The site on this target, a DUF1476 domain-containing protein from Palleronia, posed a problem of mixed chemistry. A small nonpolar patch lay among basic side chains interspersed with acids, so a binder had to cover the patch while accommodating charges of both signs.

Target sequence: MHIFDDRERAFEHKWARDAEHRLRIRARRNRLLADWAVAEGDLTGNAAADRARALMKKDYEPGGEHAFFSAIAEETGRDTAEIRGKAEEFATQADSEVIV

Starting binder sequence: MTVEELFRRFEEALEEARRRAEAGEDEEETERVFERAIDRALEDIREIGSPALDSFFLGLIVIAEGDATLEEAIEDAFEALAQARERVRRAAQ

The two are predicted to dock like this:
Amino acid sequence: MHIFDDRERAFEHKWARDAEHRLRIRARRNRLLADWAVAEGDLTGNAAADRARALMKKDYEPGGEHAFFSAIAEETGRDTAEIRGKAEEFATQADSEVIV
Amino acid sequence: MTVEELFRRFEEALEEARRRAEAGEDEEETERVFERAIDRALEDIREIGSPALDSFFLGLIVIAEGDATLEEAIEDAFEALAQARERVRRAAQ
């Protein structure tokens, strides 16, 4: 295998890892946001975990991130501006937590 | 590989994992079958590199990192696959 071929693969791996990295940050942010939203309510144990899982599914269902934020707003009774603010805080936290 | 080949291969692996789980087979081996299916699908998505698969990739990460039982995770994975197929089908018209 030529040294040139190894460089080409390194660039491809970096590009793929950058895209994957962004999605892993989004997944972690969504977990943090869903857990926070459920913790404000009365559910505990398995019921709380099930509810958080149901909320997180919204981001990979039709409607995507908008549907997810709307579900969080409904769960907490807060407006969307407040949810976007929390999401930004958790995105920063998620960025510091996800290993590159 | 094509997106259709990815979906077919992943579905076959999920069906095997579900069959093992329903039959009460070795739980550790069933878990490994499921985990390998997820890992392979993530690798295939990276290799294809299509933005149309981003939601599917996100769903698989959420499932892999979640606290669901093995049986729930398998069913969640089938749901994610169904939605990925629908998204690709709509894009193709």
């Amino acid at each position: 295998m030529h040294i040139f071929d190894d460089r080409e693969r390194a660039f491809e791996h970096k590009w793929a890892r950058d895209a994957e990295h962004r999605l892993r940050i989004r997944a972690r942010r969504n977990r943090l946001l869903a857990d926070w939203a459920v913790a404000e309510g009365d559910l505990t144990g398995n019921a709380a975990a099930d509810r958080a899982r149901a909320l997180m599914k919204k981001d990979y269902e039709p409607g995507g991130e908008h549907a997810f934020f709307s579900a969080i707003a409904e769960e907490t009774g807060r407006d969307t501006a407040e949810i976007r603010g929390k999401a930004e805080e958790f995105a920063t936290q998620a960025d510091s937590e996800v290993i590159v | 590989m094509t997106v259709e080949e990815l979906f077919r291969r992943f579905e076959e692996a999920l069906e095997e994992a579900r069959r093992r789980a329903e039959a009460g087979e070795d739980e550790e081996e069933t878990e490994r079958v499921f985990e390998r299916a997820i890992d392979r699908a993530l690798e295939d998505i990276r290799e294809i590199g299509s933005p149309a698969l981003d939601s599917f990739f996100l769903g698989l990460i959420v499932i892999a990192e979640g606290d669901a039982t093995l049986e729930e995770a398998i069913e969640d994975a089938f749901e994610a696959l169904a939605q990925a197929r629908e998204r690709v089908r709509r894009a193709a018209q």

In the 93-residue starting binder, helix 3 lay across the target's L23, A27, M56 and Y60. Binder acids paired with the target's R24, R31, R53 and K57, and binder R46 with target E20. Each trial altered the template, meaning the best design so far. Every structure and binding effect described here was predicted by computation, and none was measured.

Trial 1 introduced S55P/Q83E, which tightened the binder's predicted grip. In helix 3, proline only grazed target Y60, where serine had rested against it. In helix 4, the new glutamate kept glutamine's contact with target P62 but no longer lay against target E61. Proline may have stiffened the backbone, though the contacts did not explain the gain. Both substitutions entered the template.

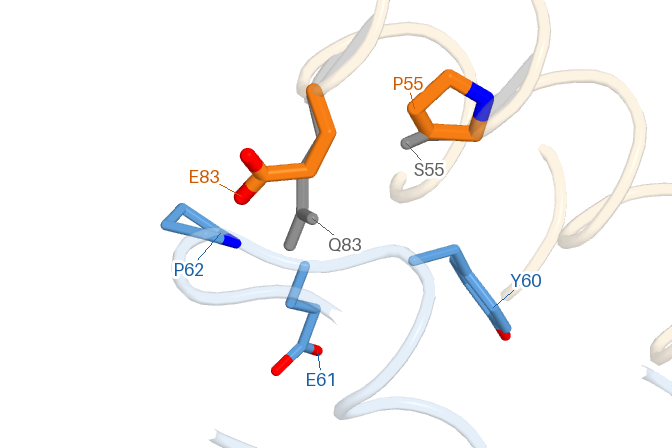
Q83E and S55P near target Y60, E61 and P62, with old side chains gray, new ones orange and target residues blue. Here and below, any dashes link polar atoms that lie close in one sampled model; the text counts only contacts that most of the models share.

In trial 2, L58V/D67S rendered the binder less potent in the model. Leucine in helix 3 had sat against target R26, A27 and D59, whereas the shorter valine met target W15 and L23 in a shifted pose. Serine in the following loop gave up the salt bridge to target R31. Either loss could have unseated the binder.

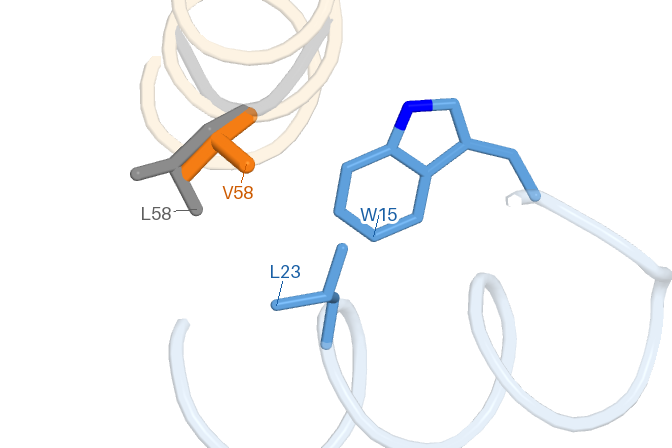
L58V with target W15 and L23, the old binder overlaid on the new pose.

L58W/E72D, in trial 3, appeared to leave the modelled binder much worse at binding. Tryptophan kept leucine's partners and added target L23 and Y60, while aspartate in helix 4 preserved the salt bridge to target R53. Binder D54 lost target L23, however, and binder I61 lost target A27, suggesting that the bulky ring disturbed the neighboring packing.

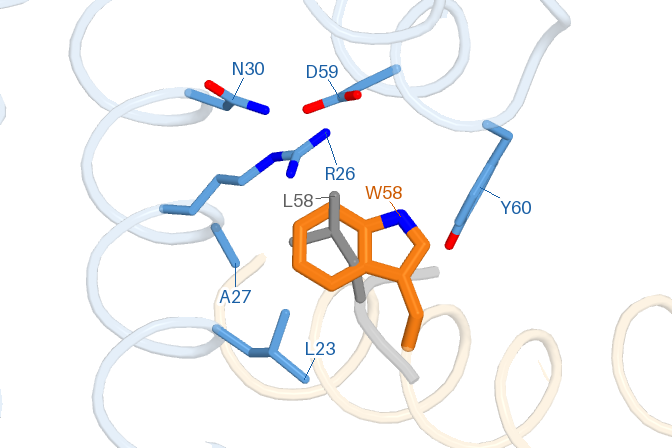
L58W among target L23, R26, A27, D59 and Y60.

Given R46E/D76E, the trial 4 variant was expected to fall far short of the template. Reversing the charge in helix 2 turned a salt bridge with target E20 into a like-charge encounter. In helix 4, aspartate had bridged target R53 and K57, but the longer glutamate held only R53. Both changes plausibly cost electrostatic attraction.

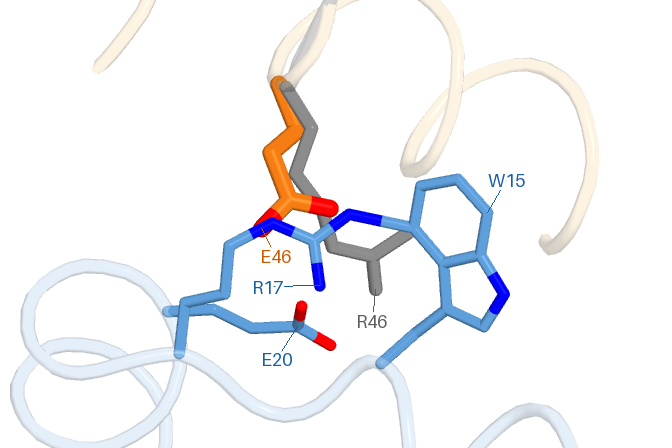
R46E near target W15, R17 and E20, the old binder overlaid on the new pose.

In trial 5, F57V/V62K seemed highly unfavorable to predicted binding. In helix 3, phenylalanine had covered target E20 and L23, and valine had nestled among target A27, M56 and Y60. The variant could not be placed reliably, so its contacts were unknown, but lysine would probably pay a heavy desolvation penalty in valine's nonpolar niche.

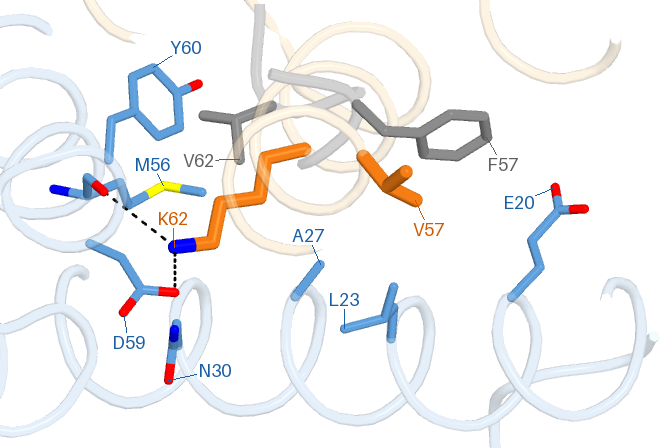
V62K and F57V with target E20, L23, A27, M56 and Y60.

Trial 6 altered helix 3 by D54M/E65I, greatly loosening the computed grip. Methionine touched target L23 as aspartate had. Isoleucine traded the salt bridge with target R24 for packing against target A27 and R28, keeping a backbone hydrogen bond to target R31. The lost charge pair was one possible cause, but removing the acid at binder position 54 could have mattered as much.

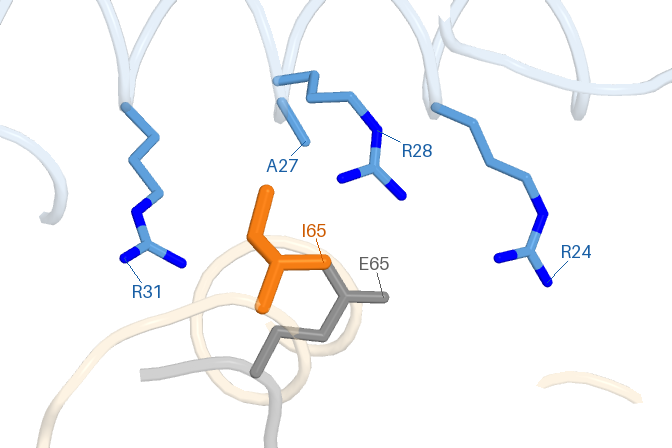
E65I beside target R24, A27, R28 and R31.

F57R/R87Y made the trial 7 binder far less potent by prediction. Arginine at 57 retained contact with target L23 but not E20. In helix 4, R87 had hydrogen-bonded to the backbone of target Y60, and tyrosine found no lasting partner. The helix 3 contacts of binder D54 with target L23 and binder I61 with target A27 also lapsed.

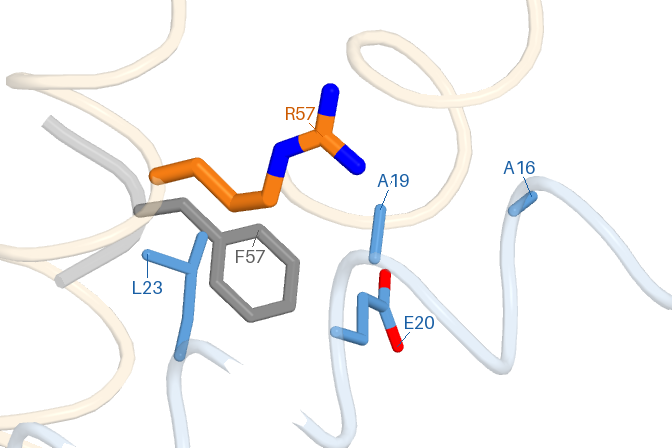
F57R near target A16, A19, E20 and L23.

In trial 8, F57R/E83D left modelled binding about where it was. This time arginine lay against both target E20 and L23, its long aliphatic stem apparently standing in for the ring. Aspartate at 83 left target P62 and sat near the like charge of target E61. Since F57R was tolerated here, R87Y became the likelier culprit in trial 7. The template was retained.

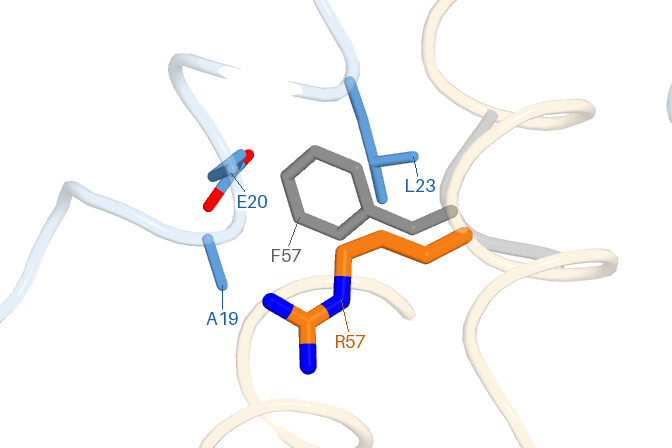
F57R alongside target A19, E20 and L23.

With D67N/D76N, trial 9 was expected to bind far less well than the template. The binder's aspartates had paired with target R31 and with target R53 and K57, respectively. No dependable pose emerged. Because the amides preserved size while removing charge, the result suggested that charge mattered at one or both positions.

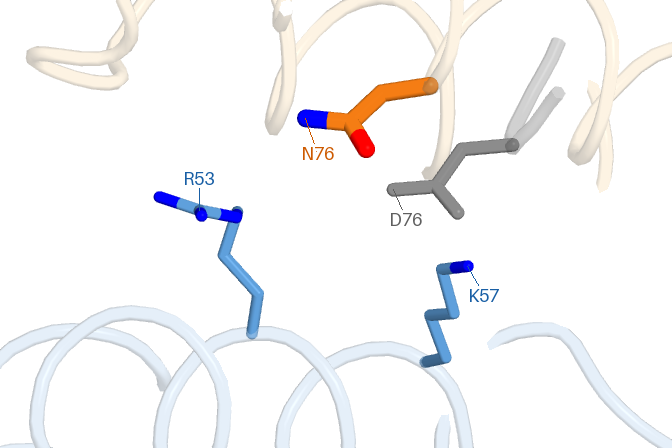
D76N with target R53 and K57.

R46I/F57K, in trial 10, was strongly unfavorable to computed binding. Isoleucine could not reproduce arginine's salt bridge to target E20, and lysine removed the ring that had covered target E20 and L23. The binder's placement was uncertain, but the earlier tolerance of a cation at binder position 57 cast more suspicion on R46I.

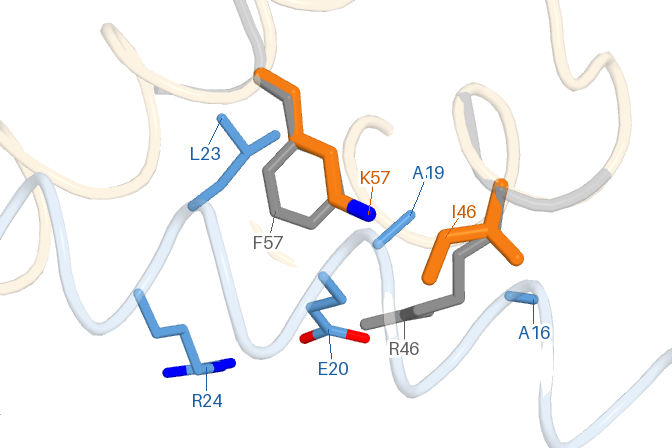
F57K and R46I near target E20, L23 and R24.

Trial 11 brought in L42R/E72Q, and the predicted grip tightened. Leucine in helix 2 had scarcely reached target R24, while arginine formed a salt bridge with target E20, despite lying near R24. Glutamine at 72 still leaned on target R53, shedding both the salt bridge to it and a like-charge approach to target D50. The new pairing, the relieved repulsion or both may have helped, and both substitutions were carried forward.

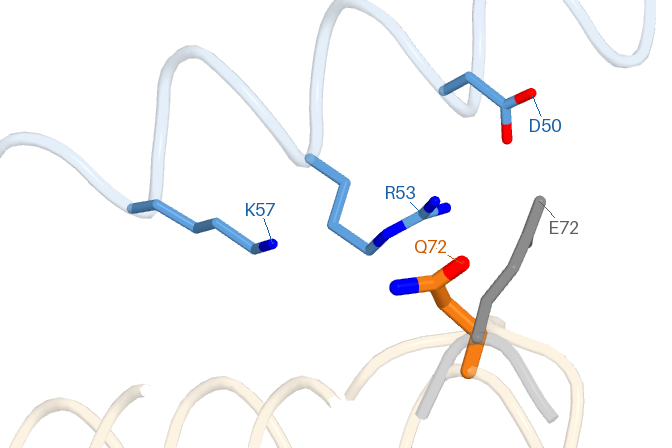
E72Q beside target D50, R53 and K57.

In trial 12, F57E/I63F made the binder much less potent than this new template in the model. Glutamate still touched target L23 but put a negative charge beside target E20. Phenylalanine at 63, also in helix 3, pressed on target Y60, which isoleucine had only brushed. Binder V62 lost target A27 and Y60, and binder E65 lost its bridge to target R24, so crowding may have compounded repulsion.

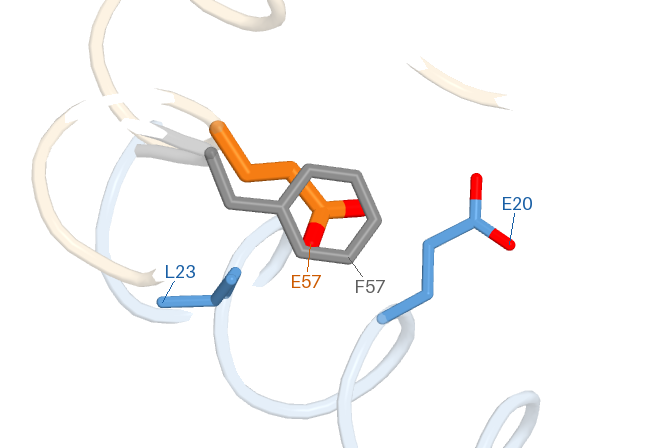
F57E next to target E20 and L23.

R42Y/P55F appeared to leave predicted binding much worse in trial 13. Tyrosine surrendered the salt bridge to target E20 and merely skimmed target R24. Phenylalanine made fuller contact with target Y60 than proline had, which evidently did not compensate for the lost charge, or carried a cost of its own.

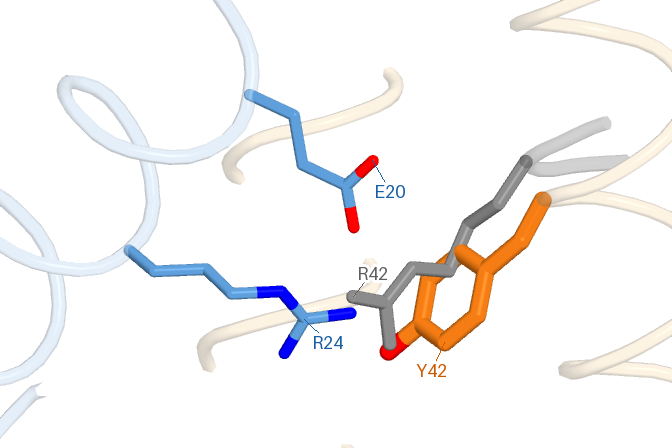
R42Y near target E20 and R24.

Given F57E/E79R, the trial 14 variant was expected to fall short of the template. Glutamate at 57 again kept target L23 while facing the acidic target E20. Arginine in helix 4 replaced a salt bridge to target K57 with a like-charge approach. Repulsion at either end of the site could account for the decline.

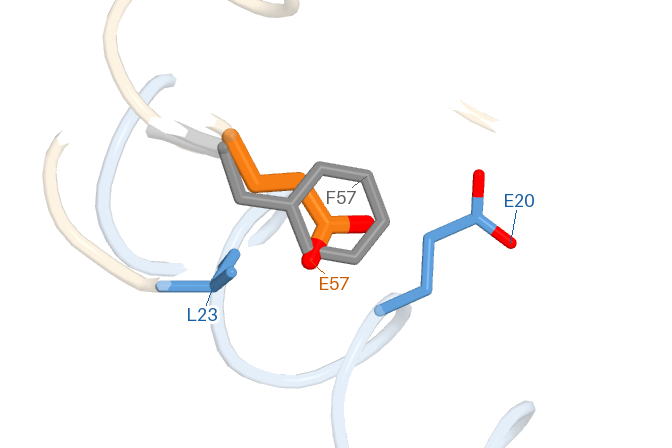
F57E with target E20 and L23.

In trial 15, F57L/L58R seemed very unfavorable to modelled binding, and no trustworthy pose was found. Leucine at 57 was a fairly conservative replacement for the ring against target E20 and L23. Arginine at 58 put a long cation where leucine had fitted against target R26, A27 and D59, making it the more plausible offender.

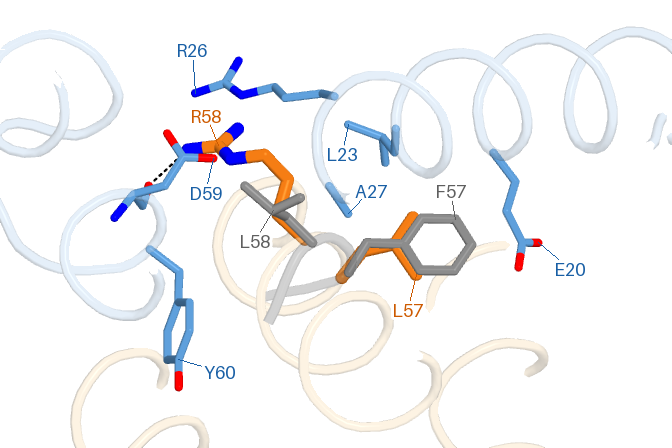
L58R and F57L among target E20, L23, R26, A27, D59 and Y60.

Trial 16 applied R42L/D76E, which loosened the predicted grip considerably. Restoring leucine removed the salt bridge from binder position 42 to target E20. As in trial 4, glutamate at 76 held target R53 but let go of target K57, and binder Q72 slipped off target R53. The repeat suggested that aspartate's shorter reach suited this pair of cations.

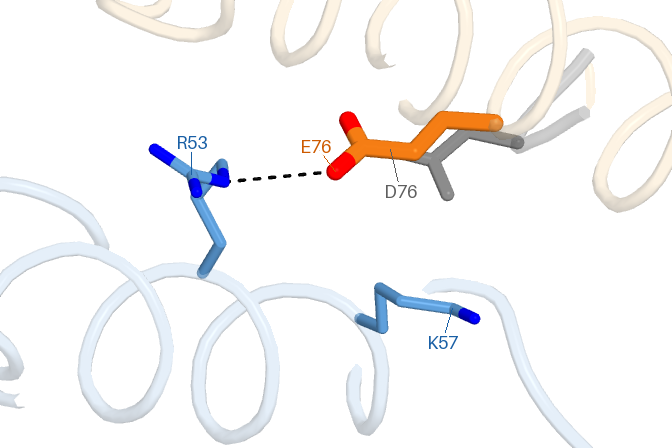
D76E with target R53 and K57.

A80I/E83D, in trial 17, rendered the binder about as potent as the template by prediction. Isoleucine in helix 4 rested on target Y60 as alanine had, and aspartate exchanged contact with target P62 for a glancing one with target E61. This edge seemed to have room for variation, though neither substitution was kept.

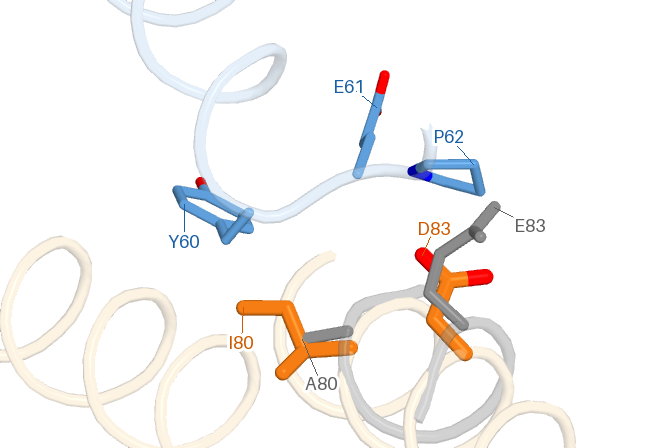
E83D and A80I beside target Y60, E61 and P62.

In trial 18, D54E/E65R left the modelled binder far worse at binding. Glutamate at 54 maintained contact with target L23, but arginine at 65 confronted target R24, formerly that position's salt-bridge partner. Binder V62 also lost target A27, and binder Q72 lost target R53. Repulsion was a likely cause, although the effect of D54E could not be separated from it.

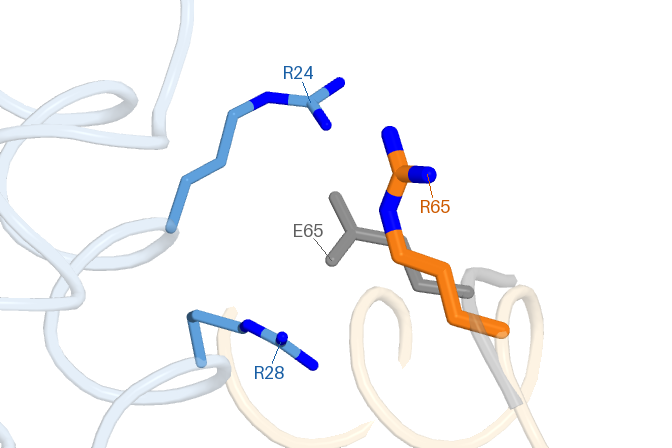
E65R near target R24 and R28.

With R46K/E65M, the trial 19 variant was expected to roughly equal the template, which stayed in place. Lysine preserved the salt bridge to target E20 and added contact with target A16. Methionine gave up the bridge to target R24 and settled against target A27 and R31. That bridge thus appeared replaceable, pointing to D54M or isoleucine's branched shape as the trouble in trial 6.

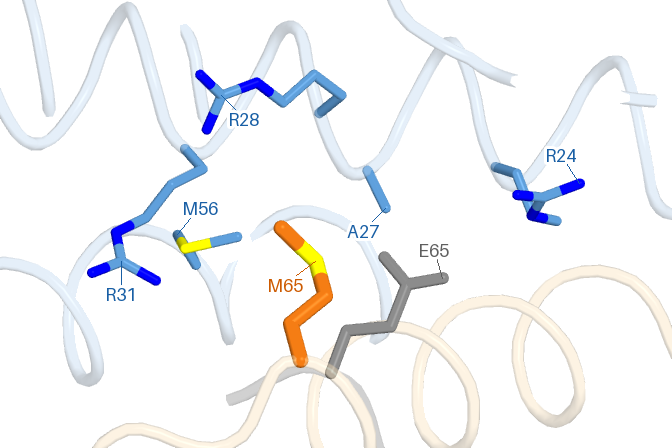
E65M among target R24, A27, R28, R31 and M56.

The best design overall came from trial 11 and carried L42R/S55P/E72Q/Q83E. It was predicted to bind far better than the starting design, with a confidently modelled interface.

Final binder sequence: MTVEELFRRFEEALEEARRRAEAGEDEEETERVFERAIDRAREDIREIGSPALDPFFLGLIVIAEGDATLEQAIEDAFEALAEARERVRRAAQ

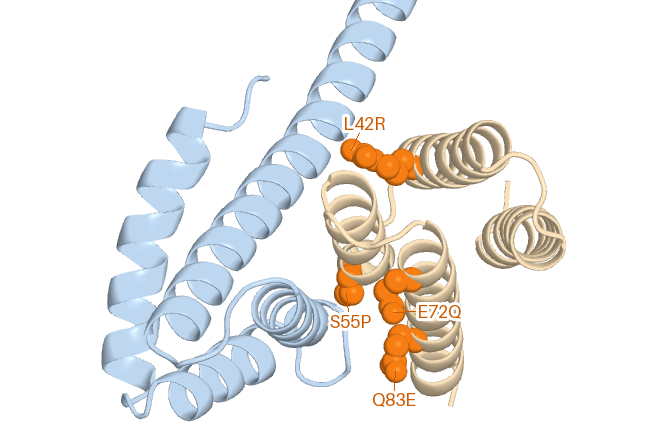
The final complex, with the target pale blue, the binder pale orange and side chains that differ from the start as orange spheres.

Because substitutions came in pairs, the preferences of single positions remained inferences. At the center, the predictions favored moderately sized nonpolar side chains: binder L58 against target R26, A27 and D59, and binder V62 against target A27, M56 and Y60. Binder I61, never varied, covered target L23 and R24. Binder position 57 accepted phenylalanine or arginine over target E20 and L23, and position 80 took alanine or isoleucine against target Y60.

Around that center, the predictions favored cations at binder positions 42 and 46 facing target E20, aspartate at 76 between target R53 and K57, and acids at 67 and 79 for target R31 and K57. They also favored keeping binder D54, P55 and R87, the last for its hydrogen bond to the target backbone. Neutral glutamine suited position 72 near target D50, position 65 took glutamate or methionine, and 83 took either acid. The changes to avoid were acids facing target E20, cations facing target R24 or K57, charge or a change of size at binder positions 58 and 62, and added aromatic bulk against target Y60, where more contact came with weaker predicted binding.